# Refining a nanobody against a Rhodococcus antitoxin

The target is an antitoxin Xre/MbcA/ParS-like toxin-binding domain-containing protein from Rhodococcus: MVDTIGTAGDDRGMSTAEKDFEVMAHRLVEASGAPDERDLAYARAGLDGIVNGLKARRAWSEHVGDILTPSEALAVAGWTRAALSKAVREHRVLRLTGGNGKYGYAAAGFTDVRPAKPILGIQQVLRVWADVDPQGWSTVAWLAAEQPELGGRTPRRALLDGDVPVVARAARAAASRLAA

The starting binder is a nanobody (VHH): EVQLVESGGRLVRTGGSLRLSCAASGYISGSLRSGWFRQAPGKEREVVAAITASFSVTWYADSVKGRFTISRDNAKNTVYLQMNSLKPEDTAVYYCARSINIFFDYSDLSEVDYWGQGTQVTVSS

Computed backbone of the complex, before any changes:
């Protein structure tokens, strides 16, 4: 699963992740000989999983609250599995897809007290970001990052403060920049 | 740079109680998942209990449900395992664990980021 992530940082102008990516790509080409479109799609899916895992580690270390398993999300919200699935489809909860294909649910999308509830107004954010960030990692990072247009607050804090229209506007602007 | 230090393991009699502690040194995000694992002689390391950072949702192996309680003190960056009604089959080295991997599901030991050195618990007849 995880490669030699413990390797000391490399200052030669290429991140550890970039070096690992190049090694993996080279080995794929060597193994395939002349990779066709299907071989490349297979390799891309595997690399997307690794990238999502790296994003998860980075987001966790500095900015993003806990990520709940499906059973944990059900327990804190008091929901059935069907209700959780529906909440995902209706953009009421932020689901994250990990490198191993498993789902997680951002605690940052819920209130802090049990039974946990989706933060008021989060649906307006999640609907806007769904198409540009289907695996959820850029969305959760944005929710956790201080924004100048919110007076230095995070979007999560601004939602909790009740400033839903302002956050929705900021979310649309940020999603447009990501899509471009 | 993060080090996990377990303490509290010792010899106790069947039916006794014991509290293990796991303190973290260095910076550790309060968002990390925490768990206790154990390894008996000749056996594979197994998860005993786990707790989330948010909401303090706990999970226990069937063999310890009702007897063991995991908890955490965020101010002290410490995780505890209260073990009651101890049995000889609880004899093992107990390890605390923390994971940055947010999809850690307790069955995949390779996803644990930090292990302690272990503390021996021995339960005599």
């Amino acid at each position: 699963m995880v490669d030699t992530i413990g390797t000391a940082g490399d200052d030669r102008g290429m991140s550890t992740a970039e070096k690992d990516f190049e090694v993996m790509a080279h080995r794929l080409v060597e193994a395939s000989g002349a990779p066709d479109e299907r071989d490349l799609a297979y390799a891309r899916a595997g690399l997307d999983g690794i990238v999502n895992g790296l994003k998860a580690r980075r987001a966790w270390s500095e900015h993003v609250g806990d990520i709940l398993t499906p059973s944990e999300a059900l327990a804190v919200a008091g929901w059935t599995r069907a209700a959780l699935s529906k909440a995902v489809r209706e953009h009421r909860v932020l689901r994250l897809t990990g490198g191993n294909g498993k789902y997680g649910y951002a605690a940052a999308g819920f209130t802090d007290v049990r039974p946990a509830k989706p933060i008021l107004g989060i649906q307006q954010v999640l609907r806007v970001w769904a198409d540009v960030d289907p695996q959820g990692w850029s969305t959760v990072a944005w929710l956790a990052a201080e924004q100048p247009e919110l007076g230095g607050r995070t979007p999560r804090r601004a939602l909790l403060d009740g400033d839903v229209p302002v956050v929705a506007r900021a979310a649309r602007a940020a999603a447009s920049r990501l899509a471009a | 740079e993060v080090q996990l230090v377990e303490s509290g393991g010792r010899l106790v009699r069947t039916g006794g109680s014991l509290r293990l502690s796991c303190a973290a040194s260095g910076y550790i995000s309060g968002s990390l998942r925490s768990g206790w694992f154990r390894q008996a002689p000749g056996k594979e390391r197994e998860v005993v209990a786990a707790i989330t950072a948010s909401f303090s949702v706990t999970w226990y192996a069937d063999s310890v449900k009702g007897r063991f309680t995991i908890s955490r003190d965020n101010a002290k960056n410490t995780v505890y395992l209260q073990m009651n009604s101890l049995k000889p089959e609880d004899t093992a080295v107990y390890y605390c664990a923390r994971s940055i991997n947010i999809f850690f599901d307790y069955s995949d030991l390779s996803e644990v980021d930090y292990w302690g050195q272990g503390t021996q618990v021995t339960v005599s007849s």

Residues are numbered sequentially along each chain, without an antibody numbering scheme. The target site includes a loop carrying Asp66, Ile67 and Leu68, helical residues such as Glu72, Val76 and Trp137, strands between Leu96 and Gly104, and a loop around Arg114.

Initially, binder Arg33 in CDR1 forms salt bridges with target Asp66 and Glu72. Binder Phe55 in CDR2 lies against the target's Arg114 loop, while binder Phe103 in CDR3 covers the strands.

All structures and outcomes here are computed predictions, not measurements. Each step changes binder residues in the template, the best design so far, and is compared with it.

## Step 1: Thr52→Ala/Ala53→Val/Ser54→Lys/Asn101→Glu

In CDR2, Thr52 rests on target Glu72, while the Ala53 and Ser54 backbones hydrogen-bond to target Asp66. Asn101 in CDR3 grazes target Arg57.

With these changes, the predicted affinity of the binder for the target falls. No reliable pose emerges, so disruption around Asp66 is only a possible explanation. The starting design remains the template.

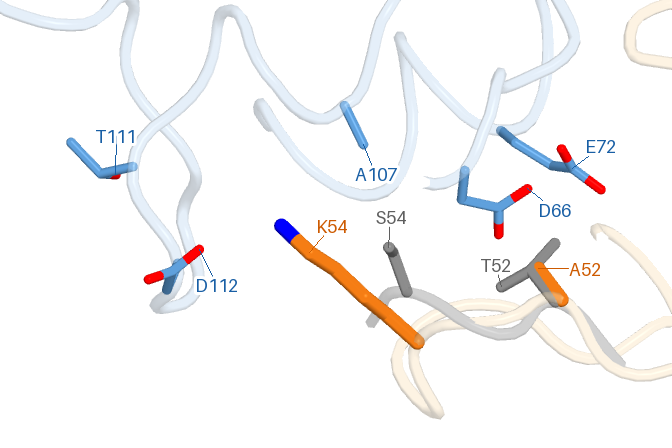
Ser54→Lys and Thr52→Ala are overlaid on the template pose, with old side chains gray, new ones orange, and target residues, including Asp66 and Glu72, blue. These views use one predicted model apiece and draw its polar contacts as dashes; the text follows the consensus of the predictions, so the two can differ.

## Step 2: Ser31→Phe/Val57→Asn

Ser31 in CDR1 brushes target Gly65 and Asp66, and Val57 in CDR2 leans on target Glu72.

Binding-wise, the variant is predicted to be impaired, and it is dropped. Its placement is uncertain. Phenylalanine may crowd the target loop, or polar asparagine may replace valine's packing poorly.

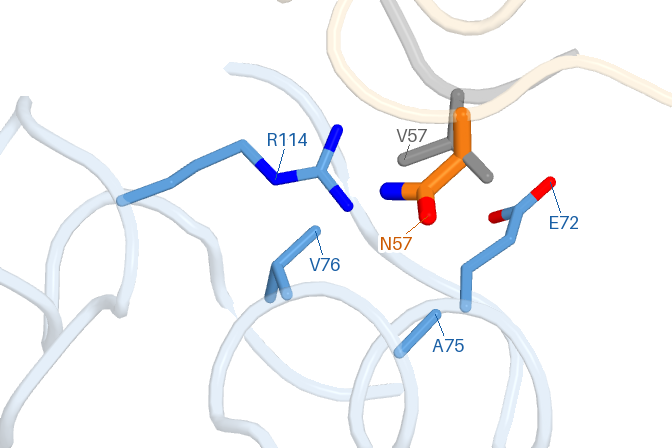
Val57→Asn is overlaid on the template pose beside target Glu72 and Val76.

## Step 3: Arg33→Asn/Phe55→Arg

Besides forming its salt bridges, Arg33 hydrogen-bonds to the target's Ile67 backbone. Phe55 nestles among target Leu68, Val76, Asp112, Arg114 and Ala116.

According to the structural model, this pair greatly decreases binding to the target, so the template stands. No dependable pose is found. Asparagine lacks arginine's charge and reach, and a positive charge at position 55 probably suits that partly nonpolar patch badly.

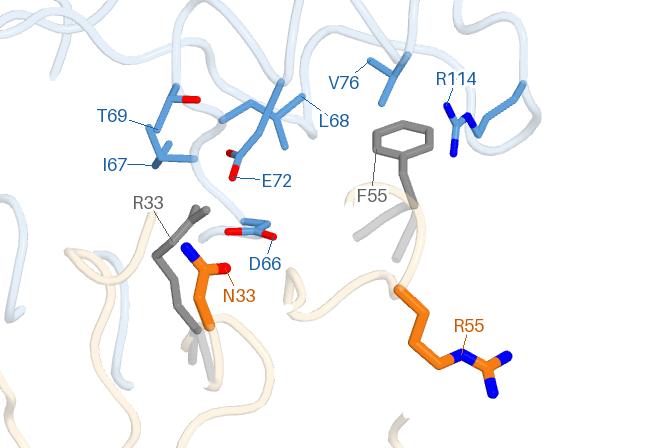
Phe55→Arg and Arg33→Asn are overlaid on the template pose near target Asp66, Leu68, Glu72 and Arg114.

## Step 4: Ser31→Ile/Arg33→His

Ser31 sits at the margin of target Gly65 and Asp66, while Arg33 engages target Asp66, Ile67 and Glu72.

Under these changes, the interface is expected to become weaker, and neither is kept. The geometry is unresolved, but histidine, shorter and mostly neutral, is unlikely to maintain the salt bridges.

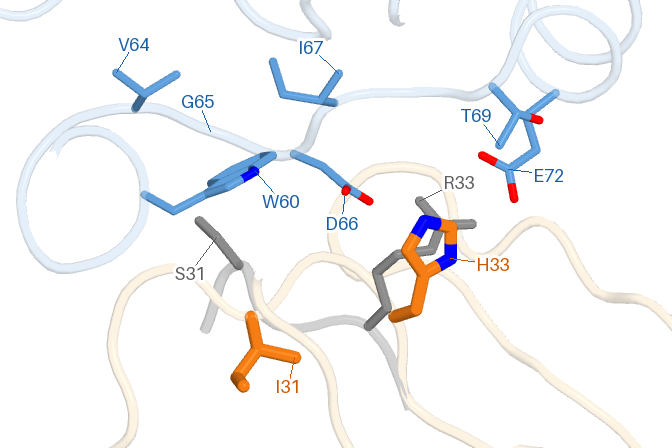
Arg33→His and Ser31→Ile are overlaid on the template pose near target Gly65, Asp66 and Glu72.

## Step 5: Phe55→Tyr/Glu111→Ser

Phe55 lies between target Leu68, Val76 and the Arg114 loop. Glu111 in CDR3 has no persistent target contact.

The takeaway for this pair is that predicted binding improves, and the variant becomes the template. The binder shifts, placing Tyr55 against target Asp66, Ala107, Ala108 and Arg156, with backbone hydrogen bonds to Asp66 and Arg114. Binder Thr52 leaves target Glu72 to hydrogen-bond with Asp66, and the binder's Gly30 backbone bonds to target Glu62. These new bonds may explain the gain, though neither change can be credited alone.

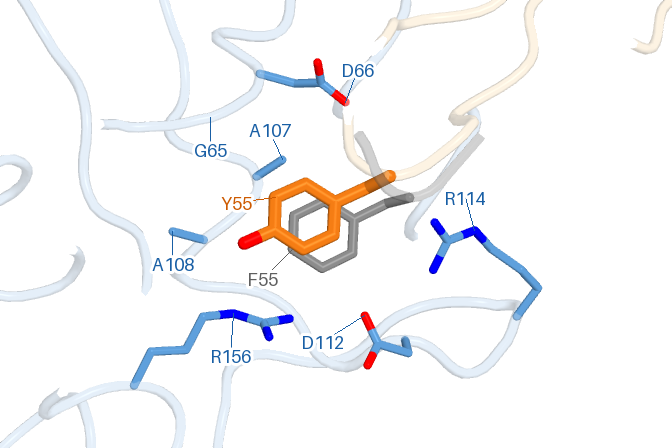
Phe55→Tyr is shown near target Asp66, Ala107 and Arg114, with the old binder overlaid on the new pose.

## Step 6: Tyr55→Val/Val57→Ala

Tyr55 contacts target Asp66, Ala107, Ala108 and Arg156, and Val57 now rests on target Leu68 and Val76.

With Tyr55→Val/Val57→Ala, the computed affinity falls, and the template is retained. Val55 preserves the backbone hydrogen bonds but no longer reaches target Ala108 or Arg156, and Ala57 only skims its partners. The bond from binder Gly30 also disappears. The smaller side chains probably leave this surface underfilled.

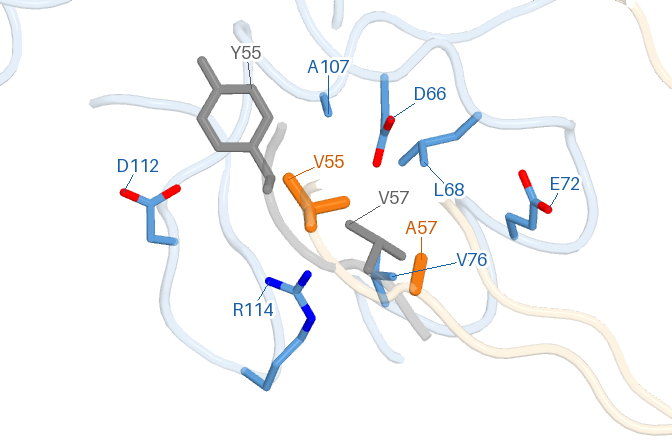
Tyr55→Val and Val57→Ala appear with target Asp66, Leu68, Val76 and Ala107.

## Step 7: Ala53→Val/Tyr55→Val

Both original residues hydrogen-bond through their backbones to target Asp66, and Tyr55 also packs around target Ala107.

Binding-wise, the variant is predicted to be severely impaired, and it is discarded. It has no trustworthy pose. Since Val55 still allows one in step 6, a β-branched residue at position 53 may add strain beside Asp66.

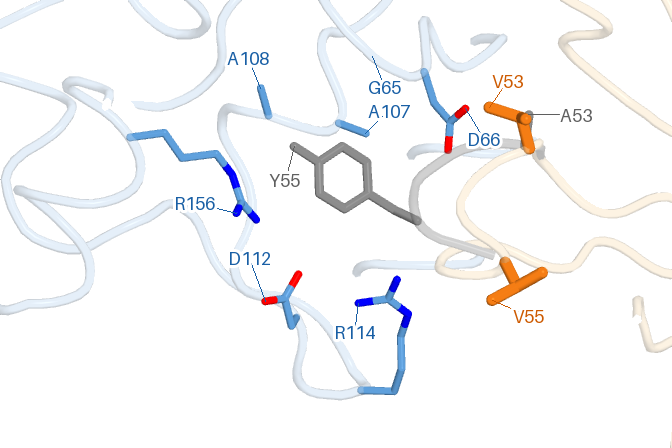
Tyr55→Val and Ala53→Val are overlaid on the template pose near target Asp66, Ala107 and Arg114.

## Step 8: Phe103→Leu/Tyr106→Asp

In CDR3, Phe103 covers target Gly98, Lys102, Tyr103, Gly104 and Trp137. Binder Tyr106 touches and hydrogen-bonds to target Glu72.

According to the structural model, the pair decreases binding, and the template stays. The pose is uncertain. Leucine may cover the glycine-containing strands less well than a flat ring, and aspartate may repel Glu72.

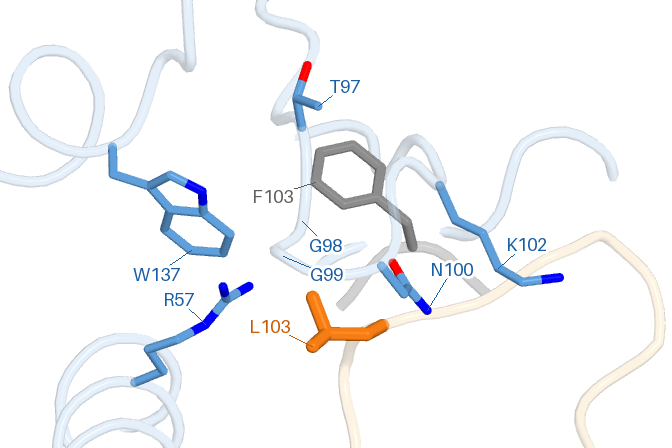
Phe103→Leu appears with target Gly98, Lys102 and Trp137.

## Step 9: Arg33→Gly/Val57→Leu

In this template, Arg33 bonds to target Glu72 and the Ile67 backbone, while Val57 meets target Leu68 and Val76.

Under these changes, the modelled interface becomes much weaker, and both are dropped. No convincing pose remains. Loss of the arginine side chain is a likely cause, although leucine may contribute.

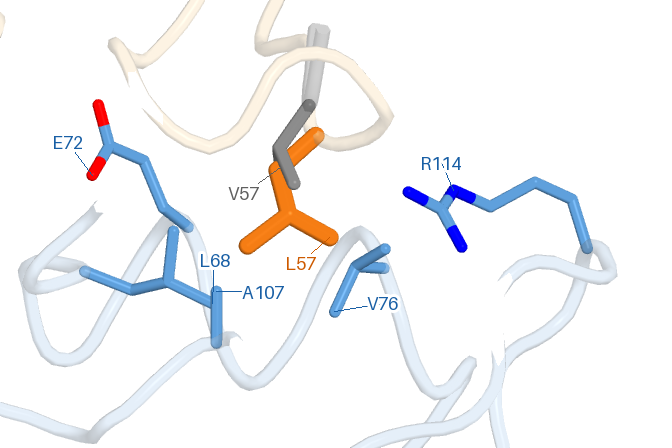
Val57→Leu is overlaid on the template pose near target Leu68, Glu72 and Val76.

## Step 10: Ser29→Ile/Arg33→Asn

Ser29 in CDR1 lightly touches target Arg58 and Glu62, whereas Arg33 holds target Ile67 and Glu72.

The takeaway here is that predicted binding deteriorates sharply, leaving the template in place. The variant cannot be positioned reliably. Asn33 accompanies a large loss again, now with position 55 untouched, which points toward the missing arginine.

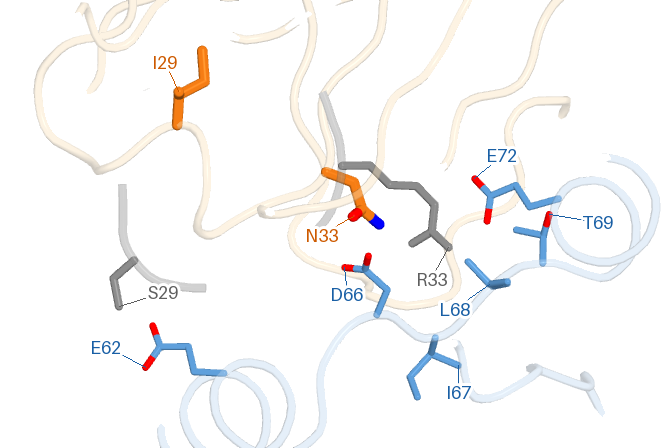
Arg33→Asn and Ser29→Ile are overlaid on the template pose near target Glu62, Ile67 and Glu72.

## Step 11: Thr52→Ile/Ile102→Phe

Thr52 hydrogen-bonds to target Asp66, and Ile102 in CDR3 sits against target Ser61 and Ile67.

With this pair, the predicted affinity falls, so neither change is kept. In a shifted pose, Phe102 additionally reaches target Arg57, Trp60 and Trp137. Binder positions 52, 53 and 55 lose hydrogen bonds to Asp66, although Ser54 gains one, and binder Gly30 releases target Glu62. The broader packing apparently fails to repay the polar losses.

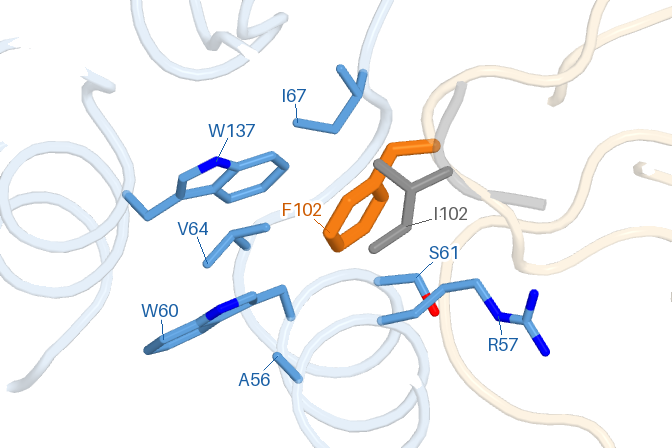
Ile102→Phe appears with target Trp60, Ser61, Ile67 and Trp137.

## Step 12: Gly30→Ser/Ala53→Arg/Ser54→Ala/Ile102→Leu

The Gly30 backbone bonds to target Glu62, and those of Ala53 and Ser54 to target Asp66. Ile102 contacts target Ser61 and Ile67.

Binding-wise, the variant is predicted to be improved, and it becomes the template. Arg53 forms a salt bridge with Asp66, Leu102 adds target Val64 and Trp137, Ser30 rests on Glu62, and Ala54 keeps its backbone bond.

As the pose shifts, binder Thr52 and Tyr55 release Asp66. Tyr55 settles by target Leu68 and Val76 and hydrogen-bonds to the target's Thr111 backbone. Charge pairing and nonpolar packing plausibly both help, but their shares cannot be separated.

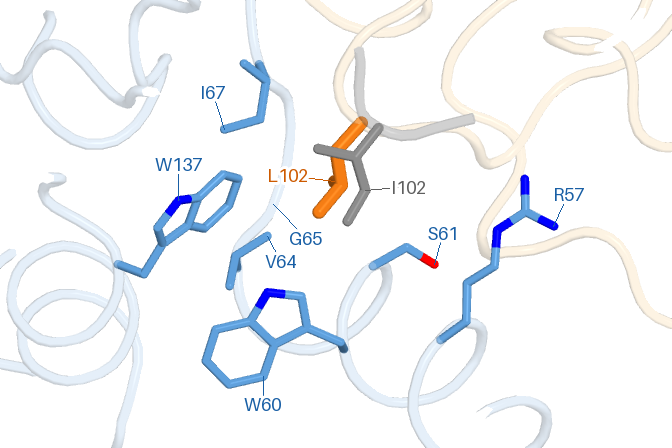
Ile102→Leu appears with target Ser61, Val64, Ile67 and Trp137.

## Step 13: Leu32→Arg/Tyr55→Phe

Leu32 in CDR1 lies against target Asp66. Tyr55 fills the patch by target Leu68 and Val76 and bonds to target Thr111.

According to the structural model, the pair leaves binding essentially unaffected, and the template is unchanged. Arg32 hydrogen-bonds to target Ser61 and Gly65. Phe55 preserves the ring contacts but lacks the hydroxyl for Thr111, and binder Ala54 loses its bond to Asp66. Gains and losses may cancel.

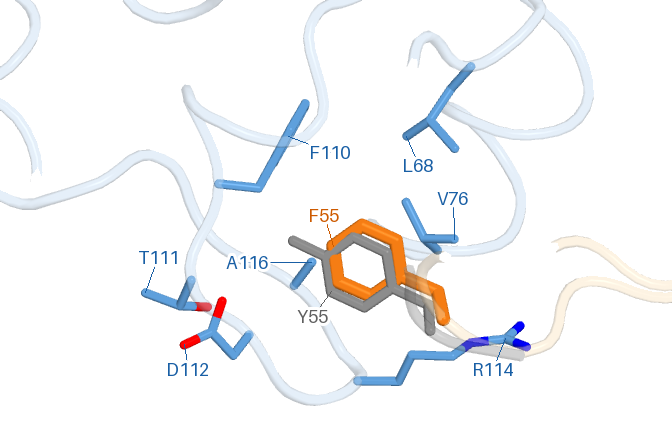
Tyr55→Phe appears with target Leu68, Val76, Thr111 and Arg114.

## Step 14: Ile28→Thr/Ser30→Gly/Arg53→Trp/Tyr55→Phe

Ile28 makes no lasting target contact, and Ser30 touches target Glu62. Arg53 pairs with target Asp66, and Tyr55 bonds to target Thr111.

Under these changes, the interface is expected to become weaker, and none is adopted. Trp53 offers Asp66 only a backbone hydrogen bond, Phe55 packs without bonding to target Thr111 or Arg114, and Thr28 and Gly30 lack stable contacts. The lost salt bridge and hydrogen bonds probably contribute.

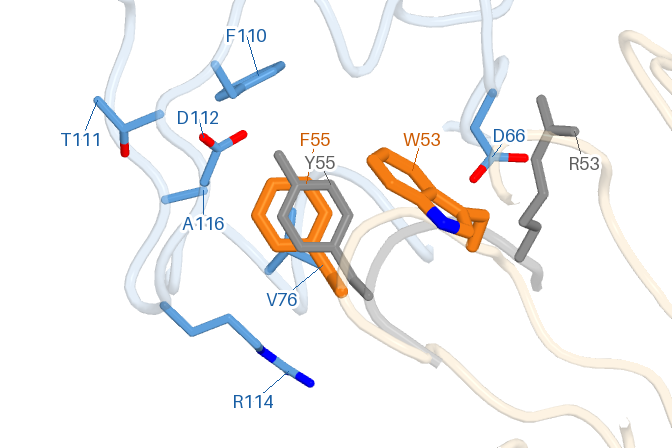
Tyr55→Phe and Arg53→Trp appear with target Asp66, Thr111 and Arg114.

## Step 15: Arg33→Glu/Arg53→Asp

Arg33 and Arg53 form salt bridges with target Glu72 and Asp66, respectively.

The takeaway for this double charge reversal is that predicted binding deteriorates greatly, and the template stands. No reliable pose is available, but acidic side chains facing an acidic surface would likely turn attraction into repulsion.

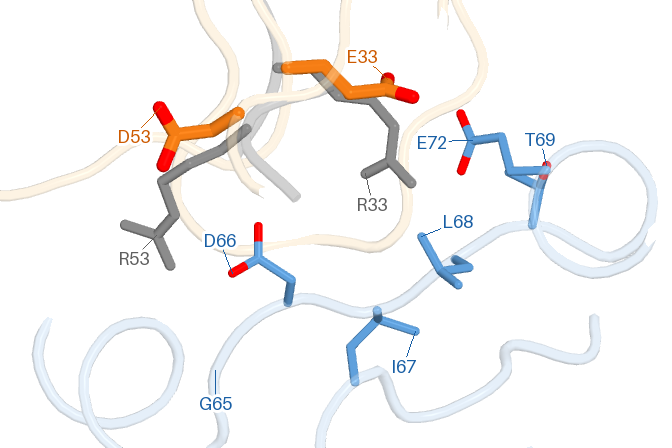
Arg33→Glu and Arg53→Asp are overlaid on the template pose near target Asp66 and Glu72.

## Step 16: Ser30→Gly/Arg33→Tyr

Ser30 rests on target Glu62, and Arg33 links target Glu72 with the Ile67 backbone.

With these changes, the computed affinity falls steeply, and both are discarded. The placement is unresolved, but tyrosine's bulk and hydroxyl seem unable to replace a positive charge.

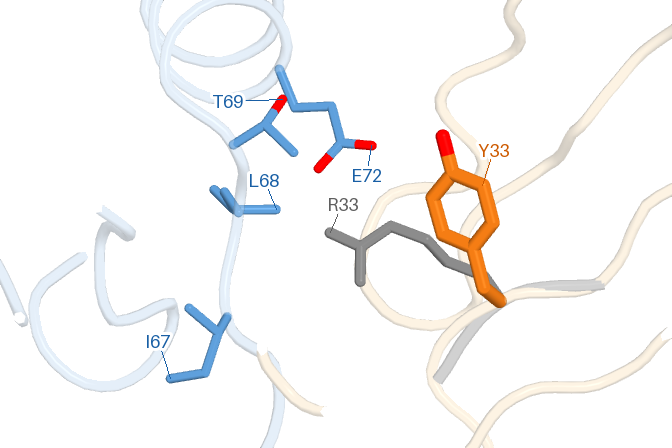
Arg33→Tyr is overlaid on the template pose near target Ile67 and Glu72.

## Step 17: Leu32→Arg/Ser111→Asp

Leu32 touches target Asp66, while Ser111 has no regular partner on the target.

Binding-wise, the variant is predicted to be improved, and both changes are kept. The pose shifts, with Arg32 hydrogen-bonding to the backbones of target Ser61 and Gly65, and Asp111 just reaching target Lys102. Binder Ala54 loses its bond to Asp66, and binder Asp113 its salt bridge with target Arg57.

Comparison with step 13 suggests that Arg32 may help when Tyr55 is retained, although Asp111 could also contribute through attraction to Lys102.

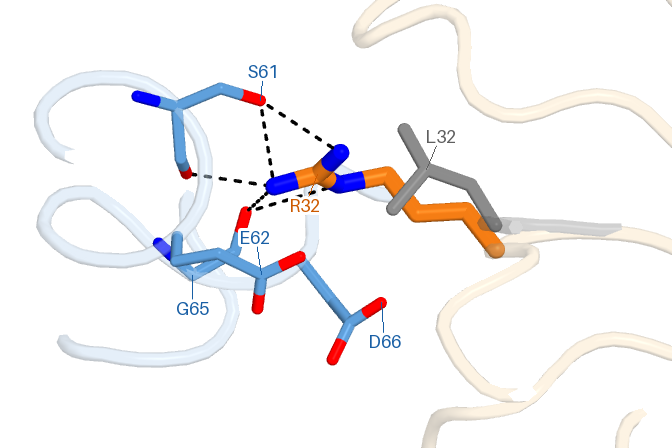
Leu32→Arg is shown near target Ser61, Gly65 and Asp66, with the old binder overlaid on the new pose.

## The final design

The step 17 variant is the best overall: EVQLVESGGRLVRTGGSLRLSCAASGYISSSRRSGWFRQAPGKEREVVAAITRAYSVTWYADSVKGRFTISRDNAKNTVYLQMNSLKPEDTAVYYCARSINLFFDYSDLSDVDYWGQGTQVTVSS

It carries Gly30→Ser/Leu32→Arg/Ala53→Arg/Ser54→Ala/Phe55→Tyr/Ile102→Leu/Glu111→Asp. Its predicted binding is far better than that of the starting design, with moderate confidence in the modelled interface.

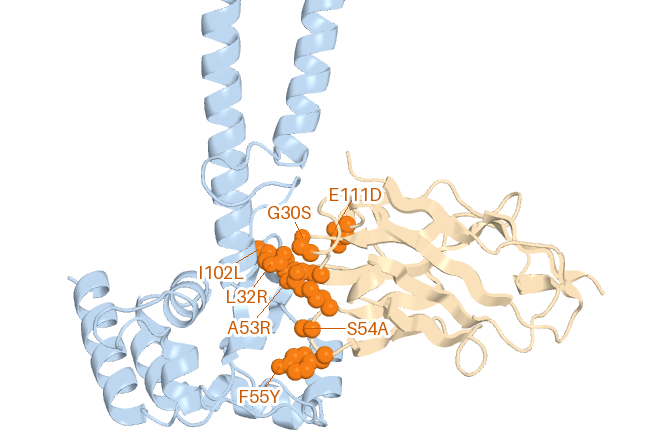
The final complex shows the target in pale blue, the binder in pale orange, and side chains that differ from the start as orange spheres.

## What this target wants from a binder

Every step combines changes, so preferences at single positions are inferences. Most consistently, the predictions favor arginine at binder position 33, where it engages target Glu72 and the Ile67 backbone. They also favor binder Arg53 opposite target Asp66, and perhaps Arg32 as a donor to the target backbone at Ser61 and Gly65.

Around this polar center, they favor an aromatic ring at binder position 55, preferably tyrosine, which can cover target Leu68 and Val76 while bonding to Thr111. In CDR3, the favored arrangement has nonpolar Leu102 against target Ile67 and Trp137, aromatic Phe103 across the strands, and Tyr106 donating a hydrogen bond to target Glu72.

The predictions disfavor variants that replace binder Arg33, put acidic side chains opposite target Asp66 or Glu72, or remove the rings at binder positions 55, 103 and 106. With less certainty, they also argue against valine at position 53 and for leaving the binder's compact Thr52 and Val57 in place.